# Fitting a minibinder to a fungal integrase zinc-binding domain-containing protein

A phenylalanine sits beside a tryptophan on one helix of the target, a fungal integrase zinc-binding domain-containing protein. Around this aromatic patch lie several lysines and loops bearing a histidine and another tryptophan.

Target sequence: MQAAAGGIFPSALTFDTMVRDYLNNLSPKKREKALLSQYMYDNVMAVLHDPNCTSIGTAQFRFWAKKMFSLTSFGEETVIVHDGKPVAVKEQIYEVLTHCHAQASHGGRDKTSAQVRRYYSWIPKEIIARYVRDCPFCQNRRTSNSSNTRMSSSQAFFK

Starting 70-residue minibinder: DEAIETFKAEYGPKTFRKVIKDMVEVLKEFGDENVKELISEMYVPDIDLDDEILDAVLKKAKKELKKEKQ

In silico complex, binder last:
């Protein structure tokens, strides 16, 4: 029903600021592993395709990659998996969170996180929490009785 | 001790054992240098390992490694 109530999701700019703030609160070495960039994803892929290779990254990087990740077929693609689910690439996280939050019908952190974790790994729970915190629809609901919007029986239309 | 129980309450005792096992593997592969840093970086998306927990895990991992060498 009201997938939309005056700006229904965080903007991409708001999300970029959120991610930057999150990363700046981490030590430099943790930043590189907290969100998996496309570049890092490609390097992990290369290590997993040739586990005996010594030319990619450091020995510590290759150990980490082989320890934390594996490869599987997903449709016609080979994808990196962690904890039984495909990893999310940093550049895709905004789209993933927007989709999963919509599927949770603007649910809170726990409901949104449950949707995310059904399909993806490697999205920090703090990023999920911040996404929900900064969602305009959710903020408006928290600060008012949502009397500014139409009622809930219509939210099933989204499904 | 209290730090360990707080960690287990948040992440589960199974996760605590997994971190110890991973620390043993890191010690075997790389020795003692930078082992805490590597472990703290390993789980960053979902687990925050502070120095108290890292010290406790390292101590238990070294004990386990000694037992394996007997």
């Amino acid at each position: 029903m009201q997938a939309a109530a005056g700006g229904i999701f965080p903007s991409a700019l708001t999300f970029d600021t959120m991610v930057r703030d999150y990363l700046n609160n981490l030590s430099p070495k943790k930043r590189e592993k907290a969100l998996l960039s496309q570049y890092m994803y490609d390097n992990v892929m290369a290590v997993l395709h040739d586990p005996n290779c010594t030319s990619i990254g450091t020995a510590q990087f290759r150990f980490w990659a082989k320890k934390m990740f594996s490869l599987t077929s997903f449709g016609e693609e080979t994808v990196i998996v962690h904890d039984g689910k495909p990893v999310a690439v940093k550049e895709q996280i905004y789209e993933v969170l927007t989709h999963c939050h919509a599927q949770a019908s603007h649910g809170g952190r726990d409901k949104t996180s449950a949707q995310v974790r059904r399909y993806y790994s490697w999205i920090p729970k703090e990023i999920i929490a911040r996404y929900v915190r900064d969602c305009p629809f959710c903020q408006n609901r928290r600060t008012s009785n949502s009397s500014n919007t139409r009622m809930s029986s219509s939210q099933a239309f989204f499904k | 001790d209290e730090a360990i129980e707080t960690f287990k309450a948040e992440y589960g005792p199974k996760t605590f054992r997994k971190v110890i096992k991973d620390m043993v593997e890191v010690l075997k592969e790389f020795g003692d240098e930078n082992v805490k840093e590597l472990i703290s970086e390993m789980y960053v998306p979902d687990i925050d390992l502070d120095d108290e927990i890292l010290d406790a895990v390292l101590k238990k991992a070294k004990k386990e490694l000694k037992k394996e060498k007997q």

Every structure here, and every gain, loss or tie, is a computed estimate rather than a measurement. Each step makes one or two swaps in the incumbent, the best binder so far, and is compared with it.

## The lysine rim

The first step swaps Glu10 to Gln in the binder's first helix, and computed binding holds level. The salt bridge to target Lys125 disappears with the charge, so it seems to contribute little. The starting design remains the incumbent.

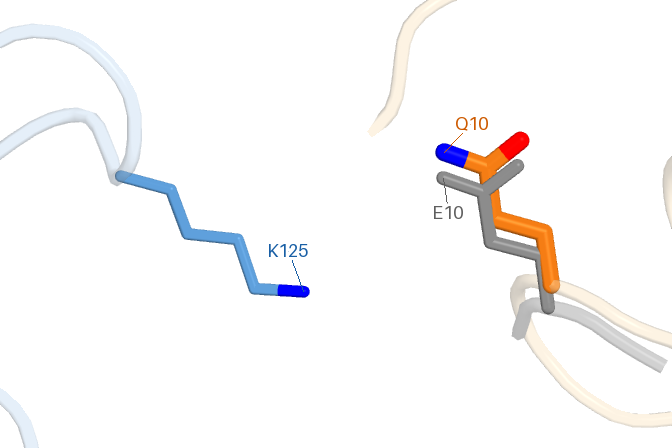
Glu10 to Gln near target Lys125, with the old side chain gray, the new one orange and target residues blue. Each close-up shows one of several predicted models, with close polar atoms joined by dashes; the text goes by what most predictions agree on, which may be fewer bonds.

Pairing Glu25 to Leu, in the second helix, with Glu41 to Gln, in the third, leaves predicted binding about the same. Leu25 gives up a salt bridge to target Lys67 and only grazes it. Gln41 replaces its bridge to target Lys33 with a hydrogen bond and also bonds to the Lys29 backbone and Trp64, which may compensate. Neither swap is kept.

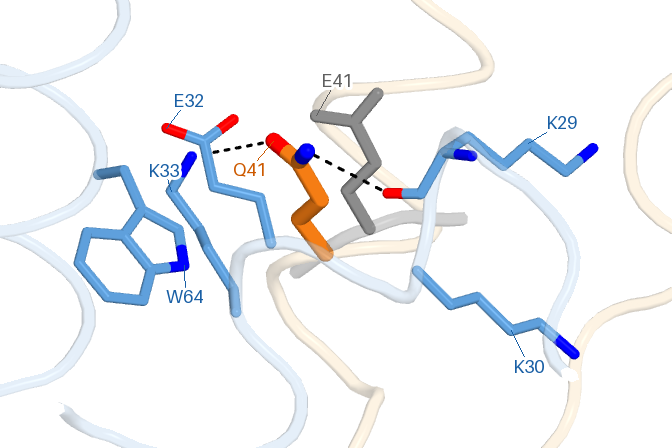
Glu41 to Gln among target Lys29, Lys30, Lys33 and Trp64.

## The binder's loop and its neighbors

With Pro45 to Ala and Leu49 to Phe, both in the loop after the third helix, computed binding goes up. Ala45 still rests on target Trp122 but leaves Pro124, while position 49 makes no lasting contact before or after. Nearby, binder Ser40 gains a hydrogen bond to target Lys30, and binder Asp46 settles against target His82. This step cannot divide the credit, and both swaps enter the incumbent.

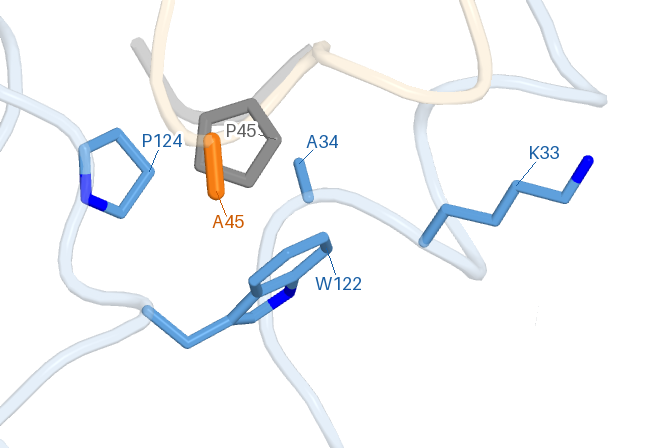
Pro45 to Ala beside target Trp122 and Pro124.

Next come Glu25 to Met and Ala45 to Gly, and predicted binding is weaker. Met25 lies against target Phe63 and Lys67 without the salt bridge. Gly45 gains a backbone hydrogen bond to target Lys125 but loses Trp122. Removing the methyl group may cost both packing and loop stiffness, though either swap could be responsible. Both are dropped.

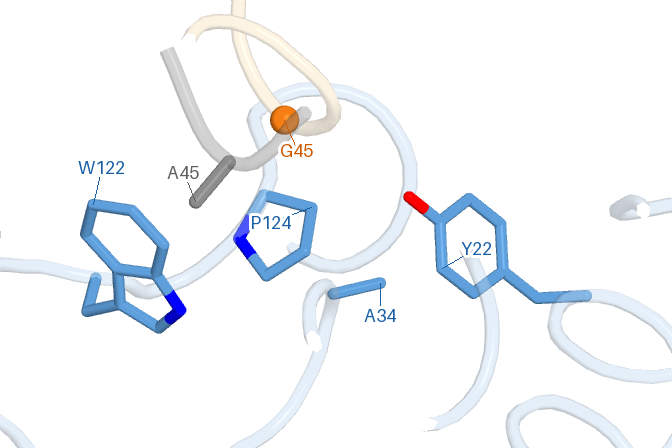
Ala45 to Gly near target Ala34, Trp122 and Pro124.

Computed binding goes down with the loop swaps Val44 to Gln and Ala45 to Leu. Leu45 keeps the contact with target Trp122. Val44 had nestled against target Lys30, Lys33 and Ala34, whereas Gln44 only hydrogen-bonds to the Lys30 backbone. Lysine stems are hydrocarbon and plausibly suit valine better. The incumbent stands.

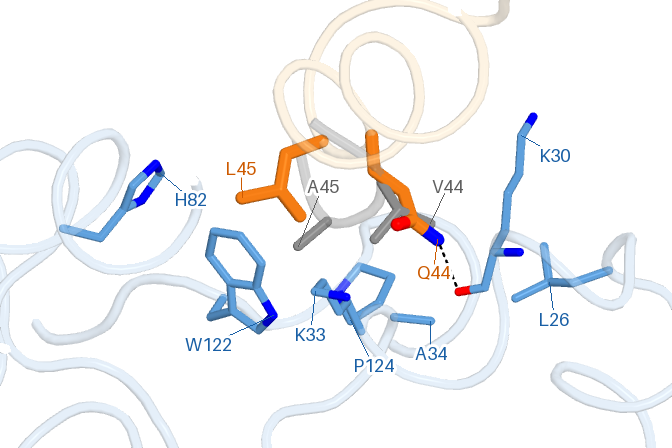
Val44 to Gln and Ala45 to Leu near target Lys30, Lys33, Ala34 and Trp122.

Reversing an earlier swap, Ala45 to Pro, makes predicted binding weaker. Proline regains target Pro124 and adds a backbone bond to Lys125, yet binder Asp46 leaves target His82 and binder Met42 loses its backbone bond to target Trp64. The rigid ring may misplace its neighbors. With Phe49 held constant, this step isolates the advantage of Ala45, which stays.

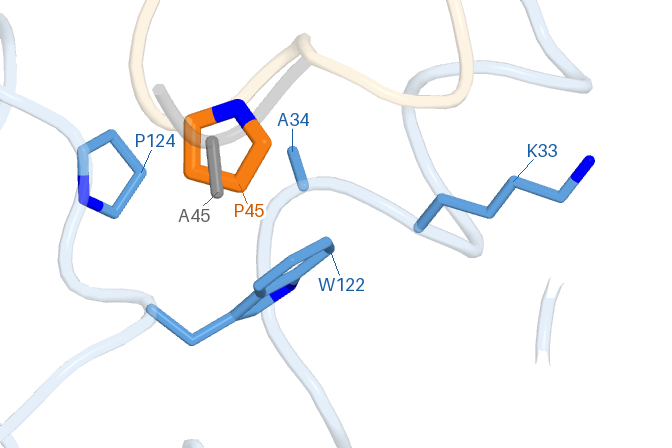
Ala45 to Pro beside target Trp122 and Pro124.

When Phe30 to Leu, in the second helix, joins Val44 to Glu, computed binding goes down sharply. Phe30 had covered target Ala59, Gln60 and Phe63, and Val44 had lain against Lys30, Lys33 and Ala34. The variant has no reliable docked arrangement, so its contacts cannot be read. Disturbing both nonpolar patches may be too much, and the pair is discarded.

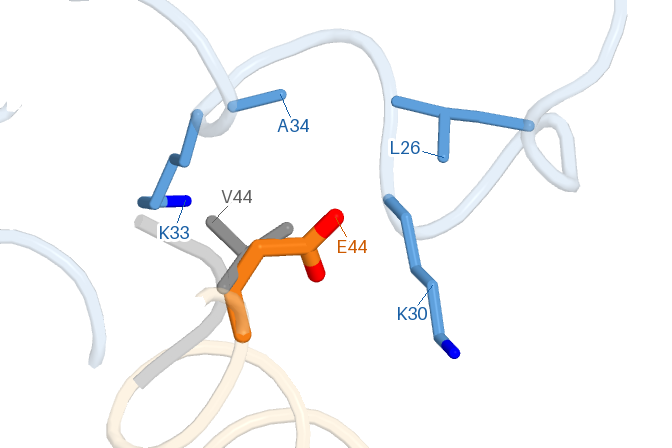
Val44 to Glu near target Lys30, Lys33 and Ala34.

## The helices facing the aromatic patch

Glu41 to Ser, alone in the third helix, makes predicted binding stronger. Serine keeps the packing against target Lys29 and Lys30 and trades the Lys33 salt bridge for a hydrogen bond. Binder Glu37 now reaches target Lys29, and binder Glu25 reaches target Phe63. A short polar side chain may let the helices seat more snugly. Ser41 joins the incumbent.

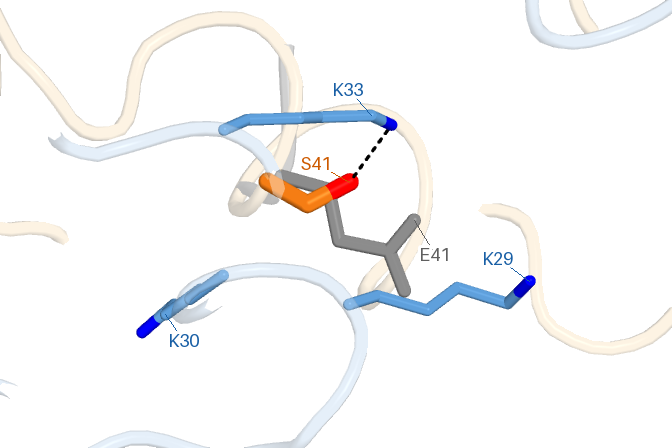
Glu41 to Ser among target Lys29, Lys30 and Lys33.

Computed binding goes up with Glu25 to Asp and Val26 to Ala, neighbors in the second helix. Both remain on target Phe63, and Asp25 keeps the Lys67 salt bridge while also lying against that lysine. Binder Lys18 gains a hydrogen bond to the Lys67 backbone, and binder Met42 regains target Met68. Shorter side chains may allow a closer approach, though neither swap is isolated. Both are carried forward.

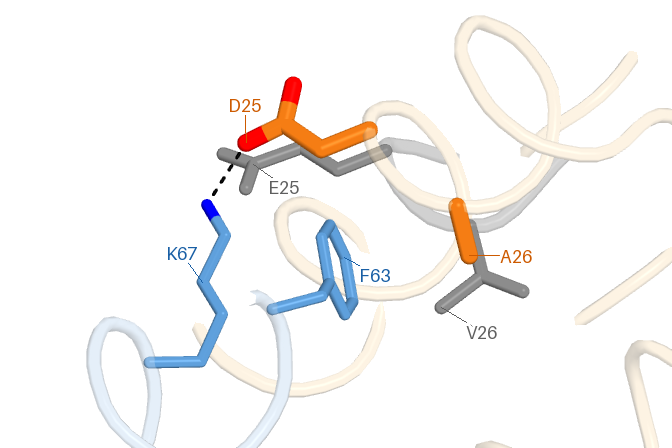
Glu25 to Asp and Val26 to Ala against target Phe63 and Lys67.

The next step combines Phe30 to Gln with the loop swap Asp46 to Phe, and predicted binding is much weaker. Gln30 offers a hydrogen bond to target Gln60 in place of the ring's broad packing. Phe46 touches target Met68, His82 and Trp122 but cannot keep aspartate's hydrogen bond to His82. New nonpolar contact evidently fails to offset the losses, and both swaps are dropped.

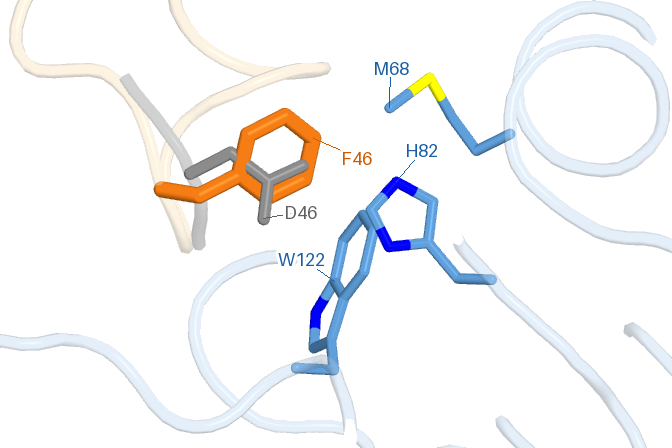
Asp46 to Phe near target Met68, His82 and Trp122.

Asp25 to Ala leaves computed binding essentially unchanged. Alanine still touches target Phe63, but the salt bridges to target Lys67 from both this position and binder Asp22 vanish. These charge pairs appear dispensable, perhaps because water competes for them. The incumbent keeps Asp25.

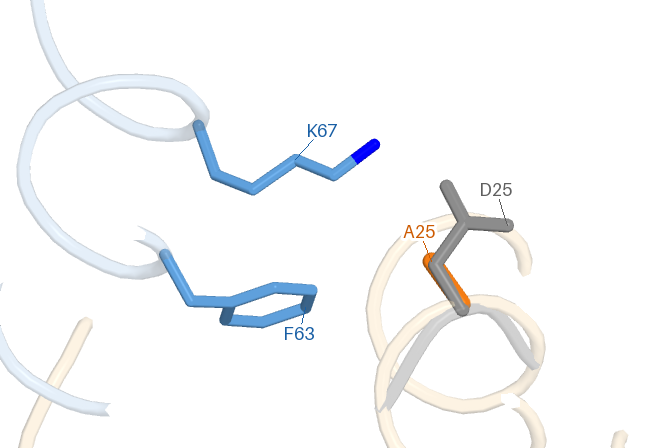
Asp25 to Ala beside target Phe63 and Lys67.

Predicted binding is also similar after Ala26 to Gly. Glycine scarcely reaches target Phe63, while binder Leu38 picks up contact with that ring and may make up the difference. Ala26 stays.

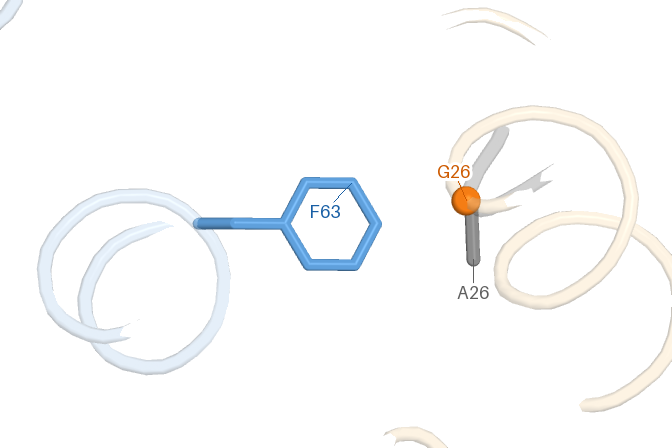
Ala26 to Gly beside target Phe63.

Ser41 to His and Met42 to Tyr, adjacent in the third helix, send computed binding far down. His41 stays on target Lys29 and Lys30 but loses Lys33. Tyr42 retains target Phe63, Trp64 and Met68, yet loses Lys67 and the backbone bond to Trp64. Stiff rings probably fit poorly where a small serine and a flexible methionine sat. Neither is adopted.

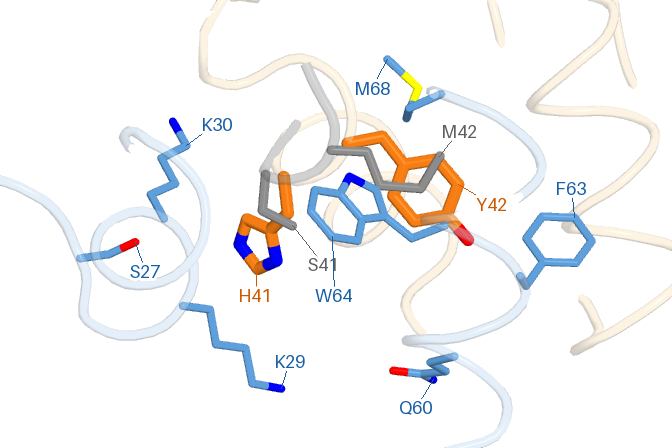
Ser41 to His and Met42 to Tyr near target Lys29, Lys30, Phe63, Trp64 and Met68.

## The edges of the interface

With Asp22 to Asn in the second helix, predicted binding barely moves. The neutral amide still lies on target Lys67, without the salt bridge, and binder Lys18 loses its bond to that residue's backbone. Charge pairing here again looks optional. Asp22 remains.

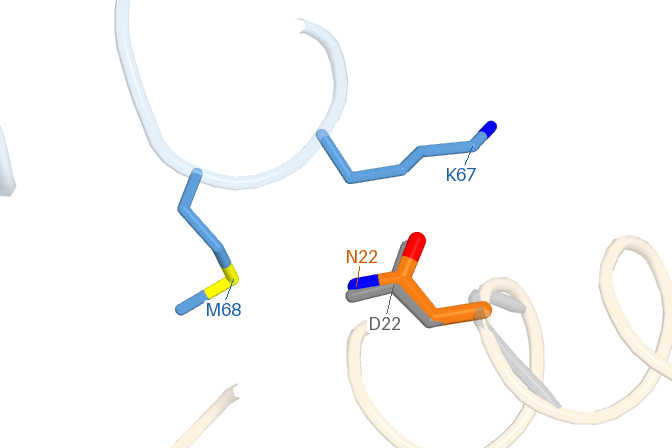
Asp22 to Asn near target Lys67 and Met68.

Glu10 to Pro together with Asp25 to Gln makes predicted binding far weaker. Position 10 loses its faint touch on target Lys125, and Gln25 stays on target Phe63 while exchanging the Lys67 salt bridge for a hydrogen bond. The whole binder shifts, and its Lys18 and Ser40 lose their hydrogen bonds. Proline may disrupt the first helix, since it lacks a backbone hydrogen to donate, but Gln25 could contribute. Both are discarded.

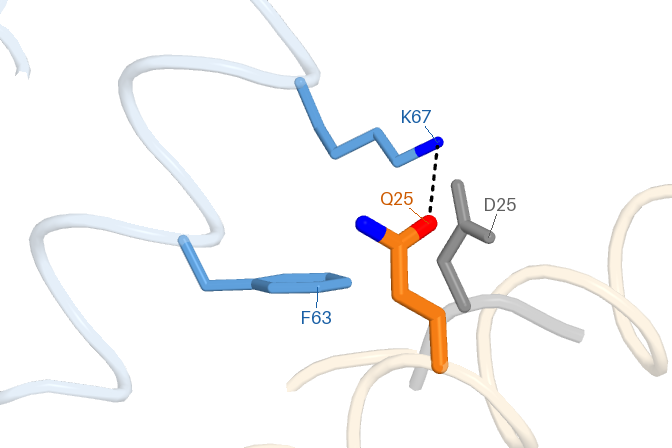
Asp25 to Gln beside target Phe63 and Lys67.

Computed binding stays level with Glu10 to Ala. Only the marginal contact with target Lys125 goes. Alanine suits helices, so the result fits the idea that this position matters more to the fold than to the interface. The incumbent is unchanged.

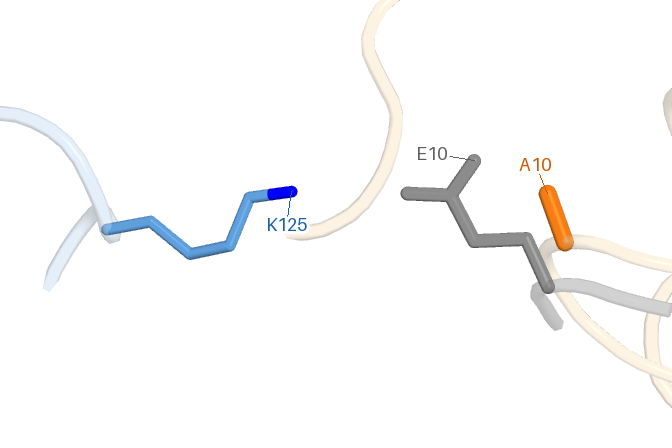
Glu10 to Ala near target Lys125.

Glu29 to Trp, in the second helix, gives no clear change in predicted binding. Like the glutamate, the large ring only brushes target Phe63, so its extra surface apparently goes unused. It is not kept.

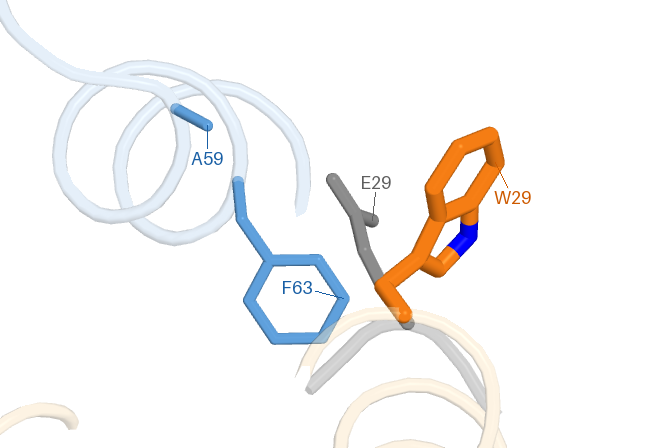
Glu29 to Trp near target Ala59 and Phe63.

## What the target wants

The best design overall carries Glu25 to Asp, Val26 to Ala, Glu41 to Ser, Pro45 to Ala and Leu49 to Phe. Its predicted binding is much stronger than the starting design's, and its interface is modelled with confidence.

Final sequence: DEAIETFKAEYGPKTFRKVIKDMVDALKEFGDENVKELISSMYVADIDFDDEILDAVLKKAKKELKKEKQ

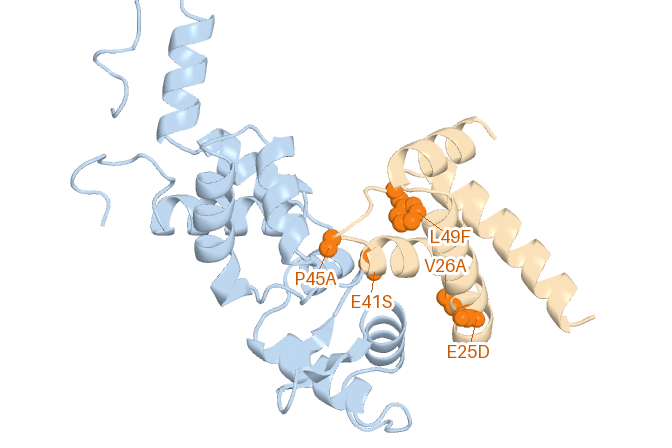
The final complex, with the target pale blue, the binder pale orange and side chains that differ from the start as orange spheres.

The predictions favor a nonpolar core: binder Phe30 over target Ala59, Gln60 and Phe63, flexible Met42 against target Phe63, Trp64, Lys67 and Met68, and compact Val44 on target Lys30, Lys33 and Ala34. Binder Asp46 adds a hydrogen bond to target His82. Each of these binder residues was replaced only in a paired swap, so its individual weight is uncertain.

Around that core, the predictions favor small side chains. The clearest cases are binder Ser41 among the target's lysines and Ala45 on target Trp122, with Asp25 and Ala26 by target Phe63 supported as a pair. Salt bridges from binder positions 10, 22 and 25 appear optional, and bulk at 29 adds nothing evident. The results argue against proline at 45 and, less directly, against proline in the first helix, rings at 41 and 42, and polar replacements for Phe30 or Val44.